A nanobody against a DUF6841 protein from Actinomycetota

The starting design was a 119-residue nanobody, modeled with its CDR3 loop lying across the strands and neighboring helices of a DUF6841 domain-containing protein from Actinomycetota. All structures here were computed, and every binding outcome is a prediction drawn from a modeled interface, not a measurement.

Target sequence, possibly a single domain of the protein: MDGIQVSRWFAEYLDAFAACGRGESDTITLLDFYAVPLLVTTDDGSYALTTADRVVATIQQQVDEMRATSYGRSEIKAEKVTVLNATSAFYEATIARQRADGREIARLTATYLVTDGKDGRRIALLAVHGRP

Starting nanobody: QVQLVESGGGLVQPGGSLRLSCAASGFTVSDASMYWVRQAPGKGPEWLSHMKRGGNKTKYTDSVKGRFTISRDNAKNTLYLQMNSLKPDDTAVYYCVARSISLFGFEYWGQGTQVTVSS

Computed backbone of the complex, before any changes:
């Protein structure tokens, strides 16, 4: 696994997500970027999404929020890649969502576990960074 | 459409009080973790207070604890910040922030309201 290739793959993932957020693609097209099971951790708890349907339903909530805000694009404000072994890397990023008019409306700082498995490259874990 | 609109800022004398409001639309305010954040000129954001989703649990940073009170009116879908004993160091733009209940947890920010504490 190559850190530059992981960064490029993550940018492809964000672009695919952005197309869904603008209403240009169906949310199902994002499923192949995620592992099943997918682990999500936040300040509020840990959640295991153990079926493809639950992963899609969770992604759909995000896409619906983006469509409700006149979402335009995402920008990676900061990134750090840590290659862990031949099949996995941590991708840490601060991501800003912008409206079509360029106004920033939302921000996330998170760590993703990116894995190479039999079905290809996937996000297997998302950890949302907490606030004080 | 998800939107947060702050109001209630203005100019106030040291020792005075203000109440900030944050009107939320496009989501139910009790379903989100809600925050007040301020940013003074030339400084980074300071996370002042947090009201956890689903309940009334609150947290405050030390610089405002005992002076500021976060509250929520679910019927009006509105978050409040009561600010008492204001000091010149409280001068900043104050933002309402919602962390989405969706598991990817994006933070949505309002436009901000200016608070100026000056003689």
């Amino acid at each position: 696994m190559d850190g530059i290739q992981v960064s490029r793959w993550f940018a492809e993932y964000l672009d695919a997500f952005a197309a869904c957020g603008r209403g240009e693609s169906d949310t199902i097209t994002l499923l192949d970027f995620y592992a099943v099971p997918l682990l999500v951790t936040t300040d509020d708890g840990s959640y295991a999404l153990t079926t493809a349907d639950r992963v899609v339903a969770t992604i759909q909530q995000q896409v619906d929020e983006m469509r409700a805000t006149s979402y335009g694009r995402s920008e990676i404000k900061a990134e750090k890649v840590t290659v862990l072994n031949a099949t996995s890397a941590f991708y840490e990023a601060t991501i800003a969502r912008q409206r079509a008019d360029g106004r920033e409306i939302a921000r996330l700082t998170a760590t993703y576990l990116v894995t190479d498995g039999k079905d290809g490259r996937r996000i297997a874990l998302l950890a949302v960074h907490g606030r004080p | 459409q998800v939107q947060l609109v702050e109001s209630g800022g203005g100019l106030v004398q040291p020792g005075g009080s203000l109440r900030l409001s944050c009107a939320a639309s496009g989501f139910t305010v009790s379903d989100a973790s809600m925050y007040w954040v301020r940013q003074a000129p030339g400084k980074g954001p300071e996370w002042l207070s947090h009201m956890k989703r689903g309940g009334n649990k609150t947290k405050y940073t030390d610089s405002v604890k005992g002076r500021f009170t976060i509250s929520r009116d679910n019927a009006k879908n509105t978050l409040y910040l009561q600010m008492n004993s204001l000091k010149p160091d409280d001068t900043a733009v104050y933002y309402c922030v919602a962390r989405s209940i969706s598991l990817f947890g994006f933070e949505y920010w309002g436009q901000g309201t200016q608070v100026t504490v000056s003689s």

Residues are numbered sequentially along each chain, not by an antibody scheme. In CDR3, L103, F104 and F106 rested on largely hydrophobic parts of the target, while R99 and E107 formed salt bridges with target D43 and R131. The binder's Y35 and W47 also lay against R131, and its R53 paired with target D44. Each step made one or more swaps in the working design, the best so far, and was compared with it.

Variant G105A + Y108F behaved in the model as a weaker binder. In CDR3, G105 had only grazed target L108 and V128, while Y108 had hydrogen-bonded to target E65 and rested on A106. Phenylalanine lacks the hydroxyl for such a bond, but the variant had no reliable pose, and the two effects could not be separated.

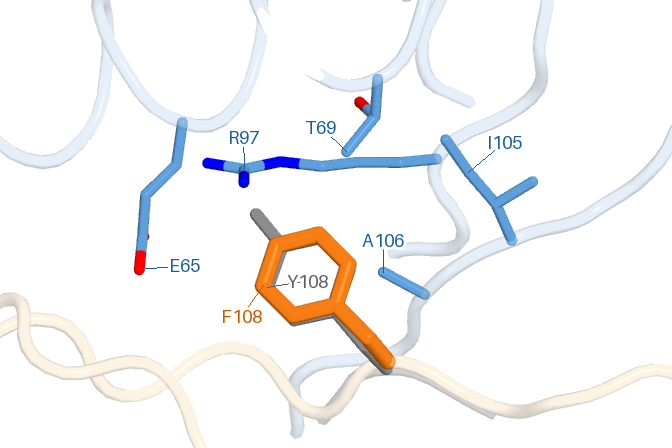
Y108F near target E65, I105 and A106, with the old side chain gray, the new one orange and target residues blue, as in all close-ups. Dashes in these pictures mark polar contacts in a single prediction; the discussion ignores those that don't recur across predictions.

In this binder, R99V + E107R sharply reduced predicted binding. R99 had paired with target D43 and hydrogen-bonded to the backbone of H129. E107 had paired with target R131 and made a backbone-to-backbone hydrogen bond with target R107. No dependable pose emerged, plausibly because valine cannot form a salt bridge and the new arginine would repel R131.

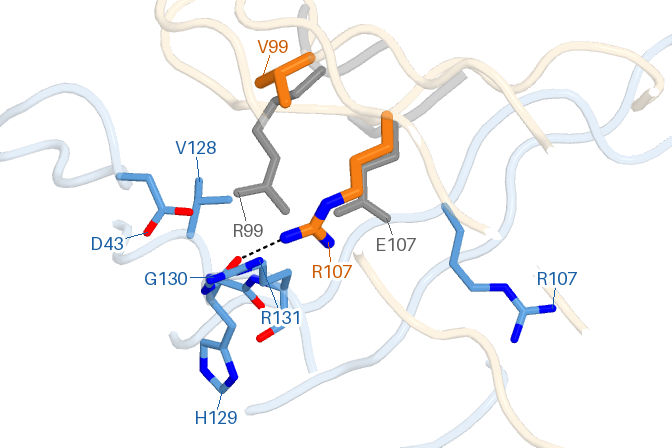
R99V + E107R with target D43, R107, H129 and R131.

R99D alone was likely detrimental to binding. The binder's arginine had sat close to the like charge of target R131, which aspartate might have suited. However, aspartate would also bring a negative charge toward D43 and lacks the side-chain donor for the H129 backbone. The pose was uncertain, so these costs remained inferences.

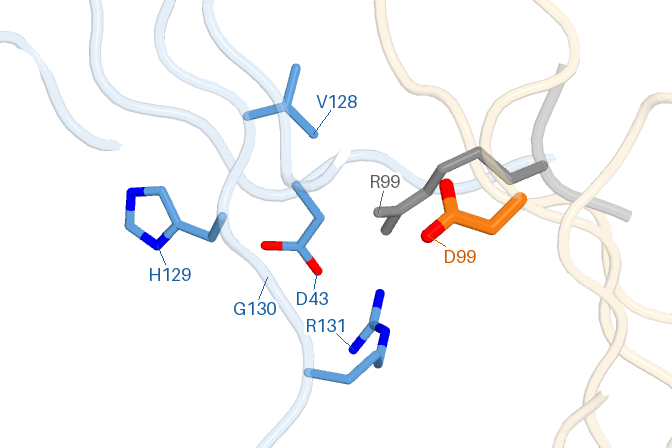
R99D with target D43, H129 and R131.

Variant R99W + S100K was predicted to be a severely compromised binder. Tryptophan put a bulky, neutral ring where arginine had met target D43, and lysine lengthened a CDR3 residue that had just brushed target Q62 and E65. The model settled on no clear pose, and a positive charge at the neighboring position evidently did not rescue the variant.

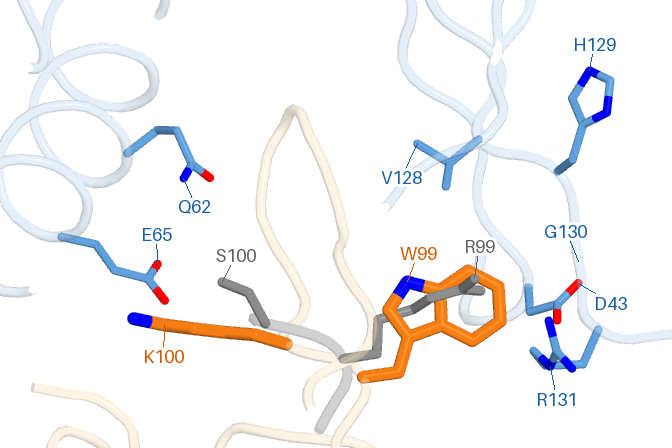
R99W + S100K with target D43, Q62, E65 and R131.

The pair S33N + E107V greatly reduced modeled binding. S33, in CDR1, had made only glancing contact with target D44. Valine at 107 could in principle keep the backbone bond to target R107, but not the salt bridge to R131. That loss was a reasonable suspect, though the pose was unresolved and asparagine may have contributed.

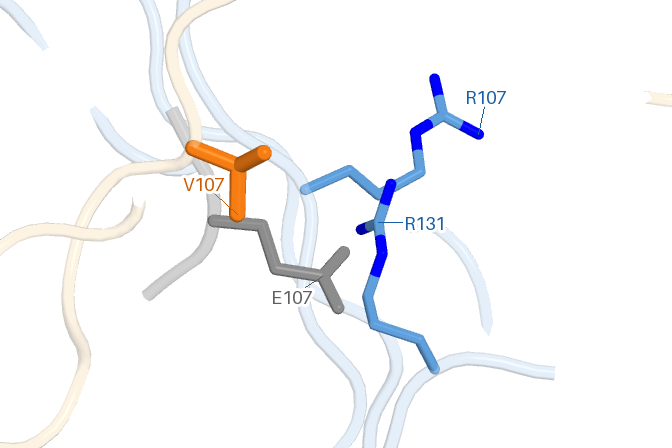
E107V with target R107 and R131.

R99D + E107L was likely harmful to binding as well. It reversed the binder's charge beside target D43 and removed the one paired with R131, again leaving no trustworthy pose. After these steps the working design was still the starting sequence.

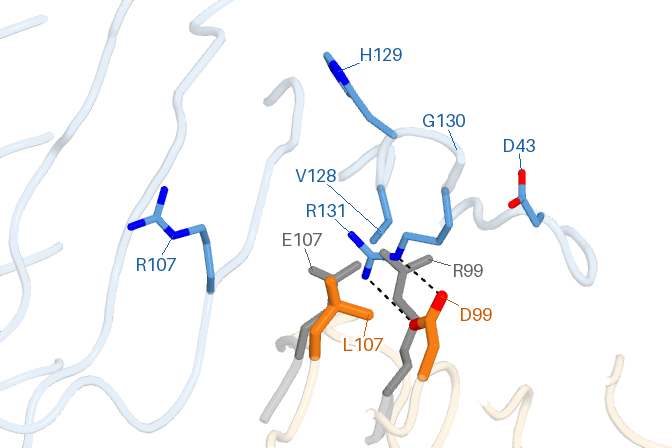
R99D + E107L with target D43, R107, H129 and R131.

Variant Y35R + F106Y behaved as a much improved binder in the model and became the working design. In CDR1, R35 kept the tyrosine's packing against target R131 and added a salt bridge to D43. In CDR3, Y106 stayed against target R97, A106, R107 and L108 but left I95. Elsewhere, the binder's H50 gained a hydrogen bond to target D44 and V2 a backbone bond to E65, while L103 drew away from target L49 and T58, and F104 from F17. The new salt bridge offered an attractive explanation, but neither swap was made alone.

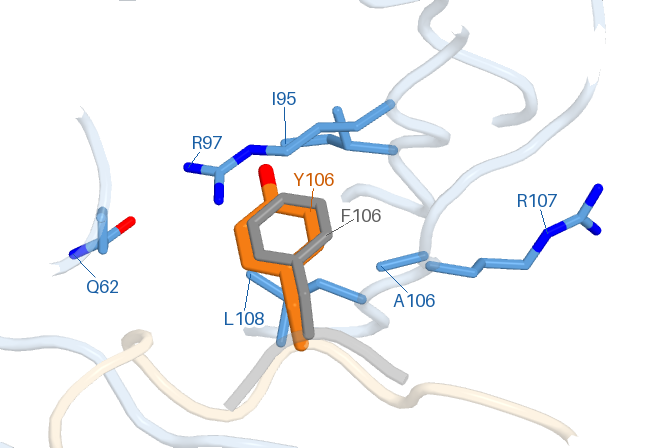
F106Y with target I95, R97, A106, R107 and L108.

In this binder, F104K + Y106E cut predicted binding steeply. F104 had been nestled against target Y34, L38, T58, Q62 and L126, and Y106 against the strands bearing R97 and L108. Glutamate might have seemed a match for the nearby arginines, yet no firm pose was found. Replacing both rings with charges probably cost packing and made these positions harder to bury.

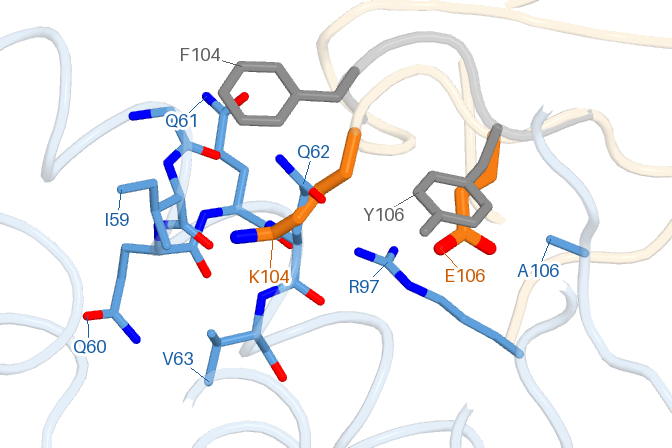
F104K + Y106E, laid onto the earlier design's pose, with target T58, Q62, R97 and A106.

Y108F, now on its own, was likely very detrimental to binding. In this working design the tyrosine lay against target I105 and A106, and phenylalanine kept only A106. The binder's I101 also lost touch with target Y47, and F104 with L38. The hydroxyl may have helped to position CDR3, but the contacts did not fully explain so large a drop.

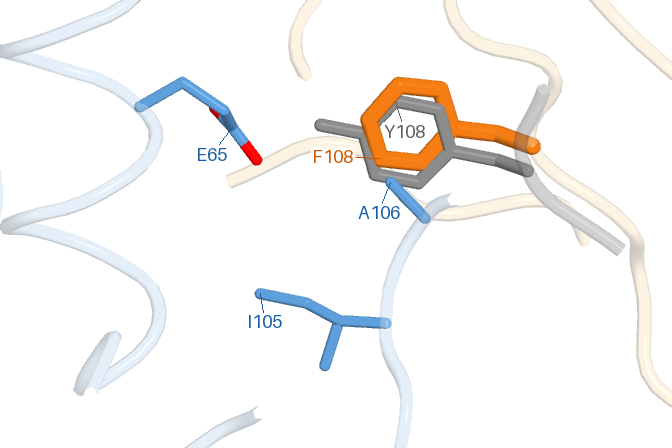
Y108F with target E65, I105 and A106.

Variant Y106M was modeled as a far poorer binder. Methionine still reached target R97, A106 and L108 but lost R107, and the hydrogen bonds from binder S33 and H50 to target D44 disappeared. A flexible chain presumably braced the interface less well than a flat ring, with effects felt beyond CDR3.

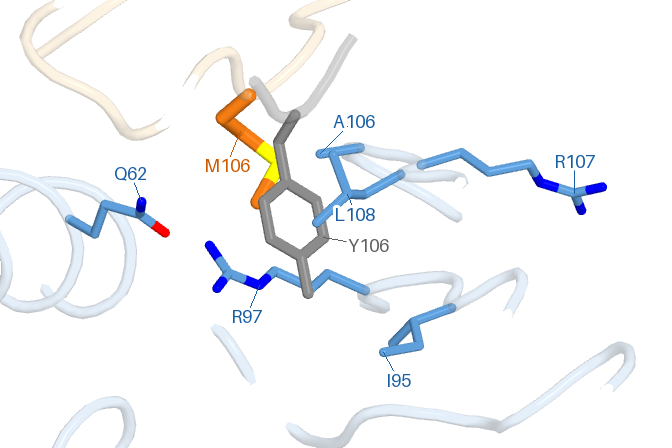
Y106M with target R97, A106, R107 and L108.

In this binder, G105F boosted predicted binding, and the swap was carried forward. Glycine had scarcely reached the target, whereas the new ring packed against target V40, T42, Y47 and V128, although binder F104 lost its contact with L38. The gain probably came from covering a largely nonpolar patch that glycine could not fill. The earlier setback with G105A + Y108F had therefore not meant that this position required glycine.

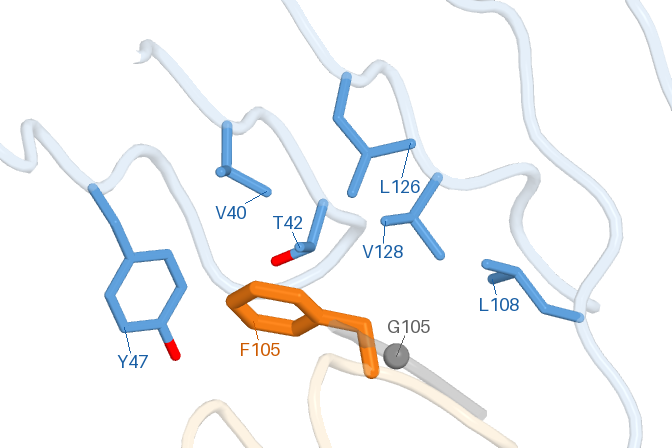
G105F with target V40, T42, Y47 and V128.

R53L + Y108I was likely unfavorable for binding relative to the new working design. In CDR2, leucine stayed against target D44 and made a backbone hydrogen bond to it, but gave up the arginine's packing and hydrogen bond with Y47. Isoleucine kept target A106 but lost I105 and the hydrogen bond that Y108 by then made to Q62. Each swap removed a polar group that had been in use, so either could have been responsible.

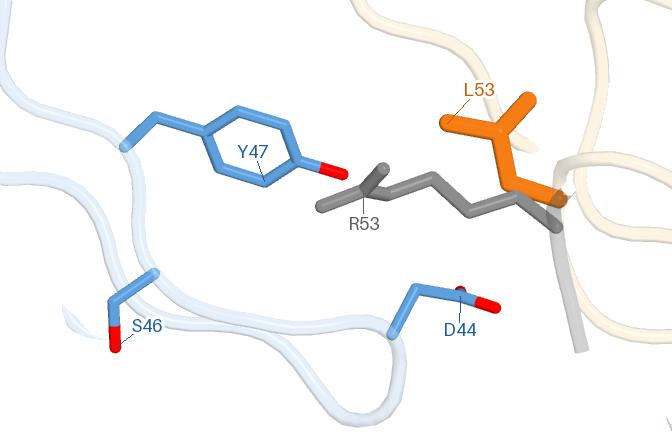
R53L with target D44, S46 and Y47.

Variant F104N behaved as a badly compromised binder in the prediction. The phenylalanine now lay among target F17, Y34, T58 and Q62. Asparagine retained only Q62, to which it hydrogen-bonded, and binder R53 lost its bond to target Y47. A new polar contact apparently could not make up for vacating a hydrophobic pocket.

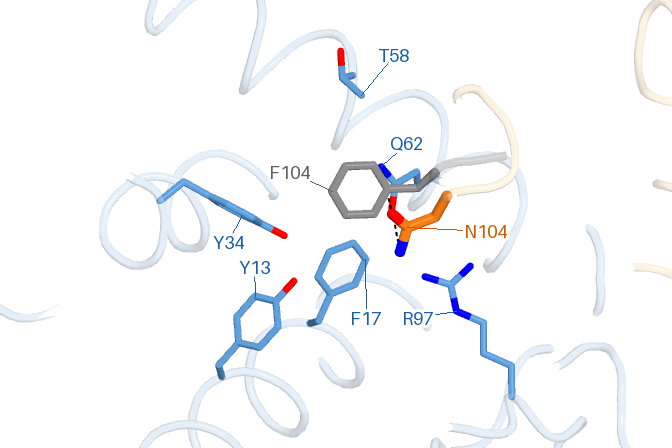
F104N with target F17, Y34, T58 and Q62.

F104L left predicted binding about the same, and the working design kept phenylalanine. Leucine packed against target F17 and Q62, though no longer against Y34 or T58. Set beside asparagine, which is similar in size, it suggested that the pocket favored nonpolar bulk without demanding an aromatic ring.

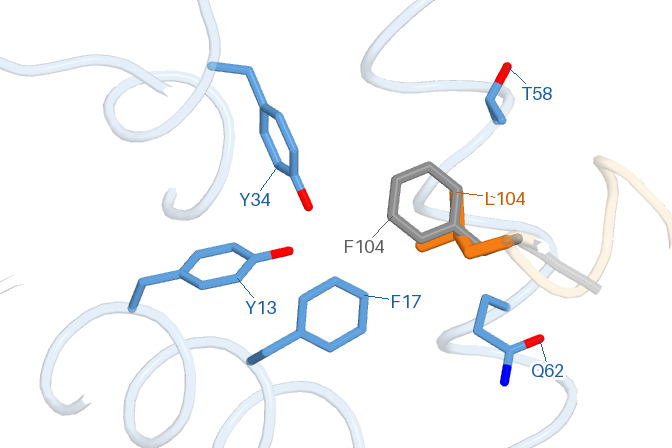
F104L with target F17, Y34, T58 and Q62.

L103H was likely detrimental to binding. This CDR3 leucine, well packed in the starting design, now only skimmed target Q62, and histidine gained a contact with E65. The contacts did not account for the decline, although an effect on the loop's shape was possible.

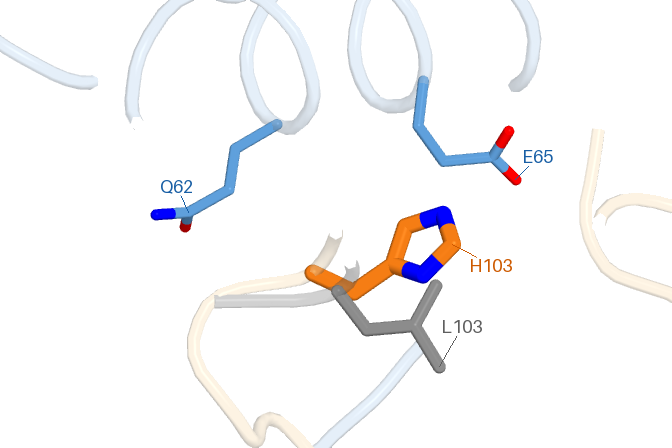
L103H with target Q62 and E65.

Variant H50S was predicted to be a much weaker binder. The CDR2 histidine had hydrogen-bonded to target D44, whereas serine made no lasting contact with the target, and binder Y108 also slipped off I105. Serine can donate a hydrogen bond but was probably too short to reach the carboxylate.

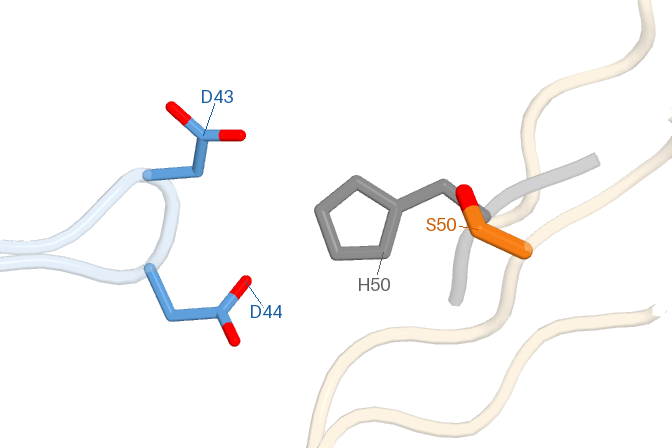
H50S with target D43 and D44.

In this binder, R35Y + Y106W reduced predicted binding. The restored tyrosine packed on target R131 but could not replace the salt bridge to D43. Binder H50 and K52 lost their contacts with target D44, although R53 regained a salt bridge there. Tryptophan kept the packing of Y106 and added target I95. This pattern pointed toward the loss of R35 as the cause, without excluding strain from the larger ring.

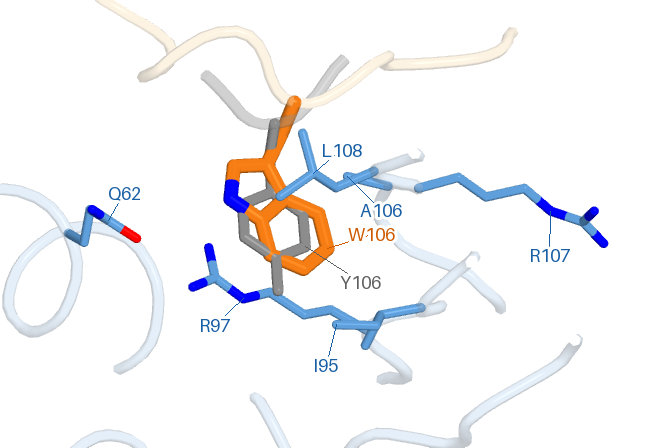
Y106W with target I95, R97, A106, R107 and L108.

The best design overall carried Y35R + G105F + F106Y. It was predicted to bind far better than the starting nanobody, with a confidently modeled interface.

Final nanobody: QVQLVESGGGLVQPGGSLRLSCAASGFTVSDASMRWVRQAPGKGPEWLSHMKRGGNKTKYTDSVKGRFTISRDNAKNTLYLQMNSLKPDDTAVYYCVARSISLFFYEYWGQGTQVTVSS

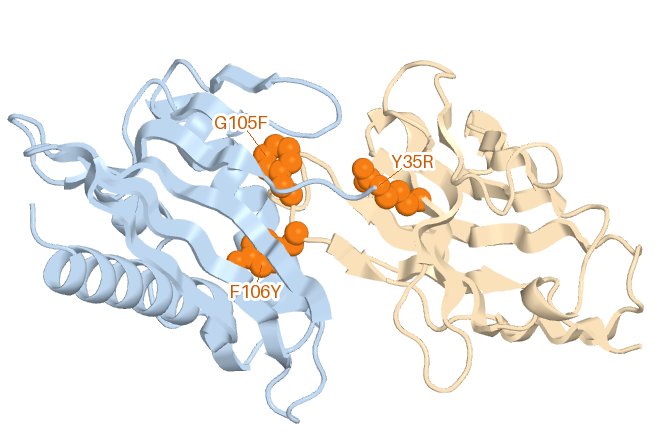
The whole final complex, with the target pale blue, the binder pale orange and side chains that differ from the start as orange spheres.

Taken together, the predictions favored a binder that covered the target's nonpolar surface with CDR3 and met its charged loops with polar partners. Binder position 104 called for a sizable hydrophobe, phenylalanine or leucine, against target F17, and 105 benefited from phenylalanine over V40, T42, Y47 and V128. Position 106 did best with a ring, tyrosine in the final design, against target R97 and L108. Position 108 favored tyrosine, beside target Q62, I105 and A106.

At the target's acidic D43 and D44, the predictions favored arginine at binder position 35 and histidine at 50, with R53 reaching on to Y47. They also favored R99 by the target's H129 backbone and E107 opposite R131, although the evidence for positions 35, 53 and 107 came only from combined swaps. The changes to avoid were polar or charged residues at 104, methionine at 106, phenylalanine at 108, serine at 50, histidine at 103, and removal or reversal of the charges at 99 and 107.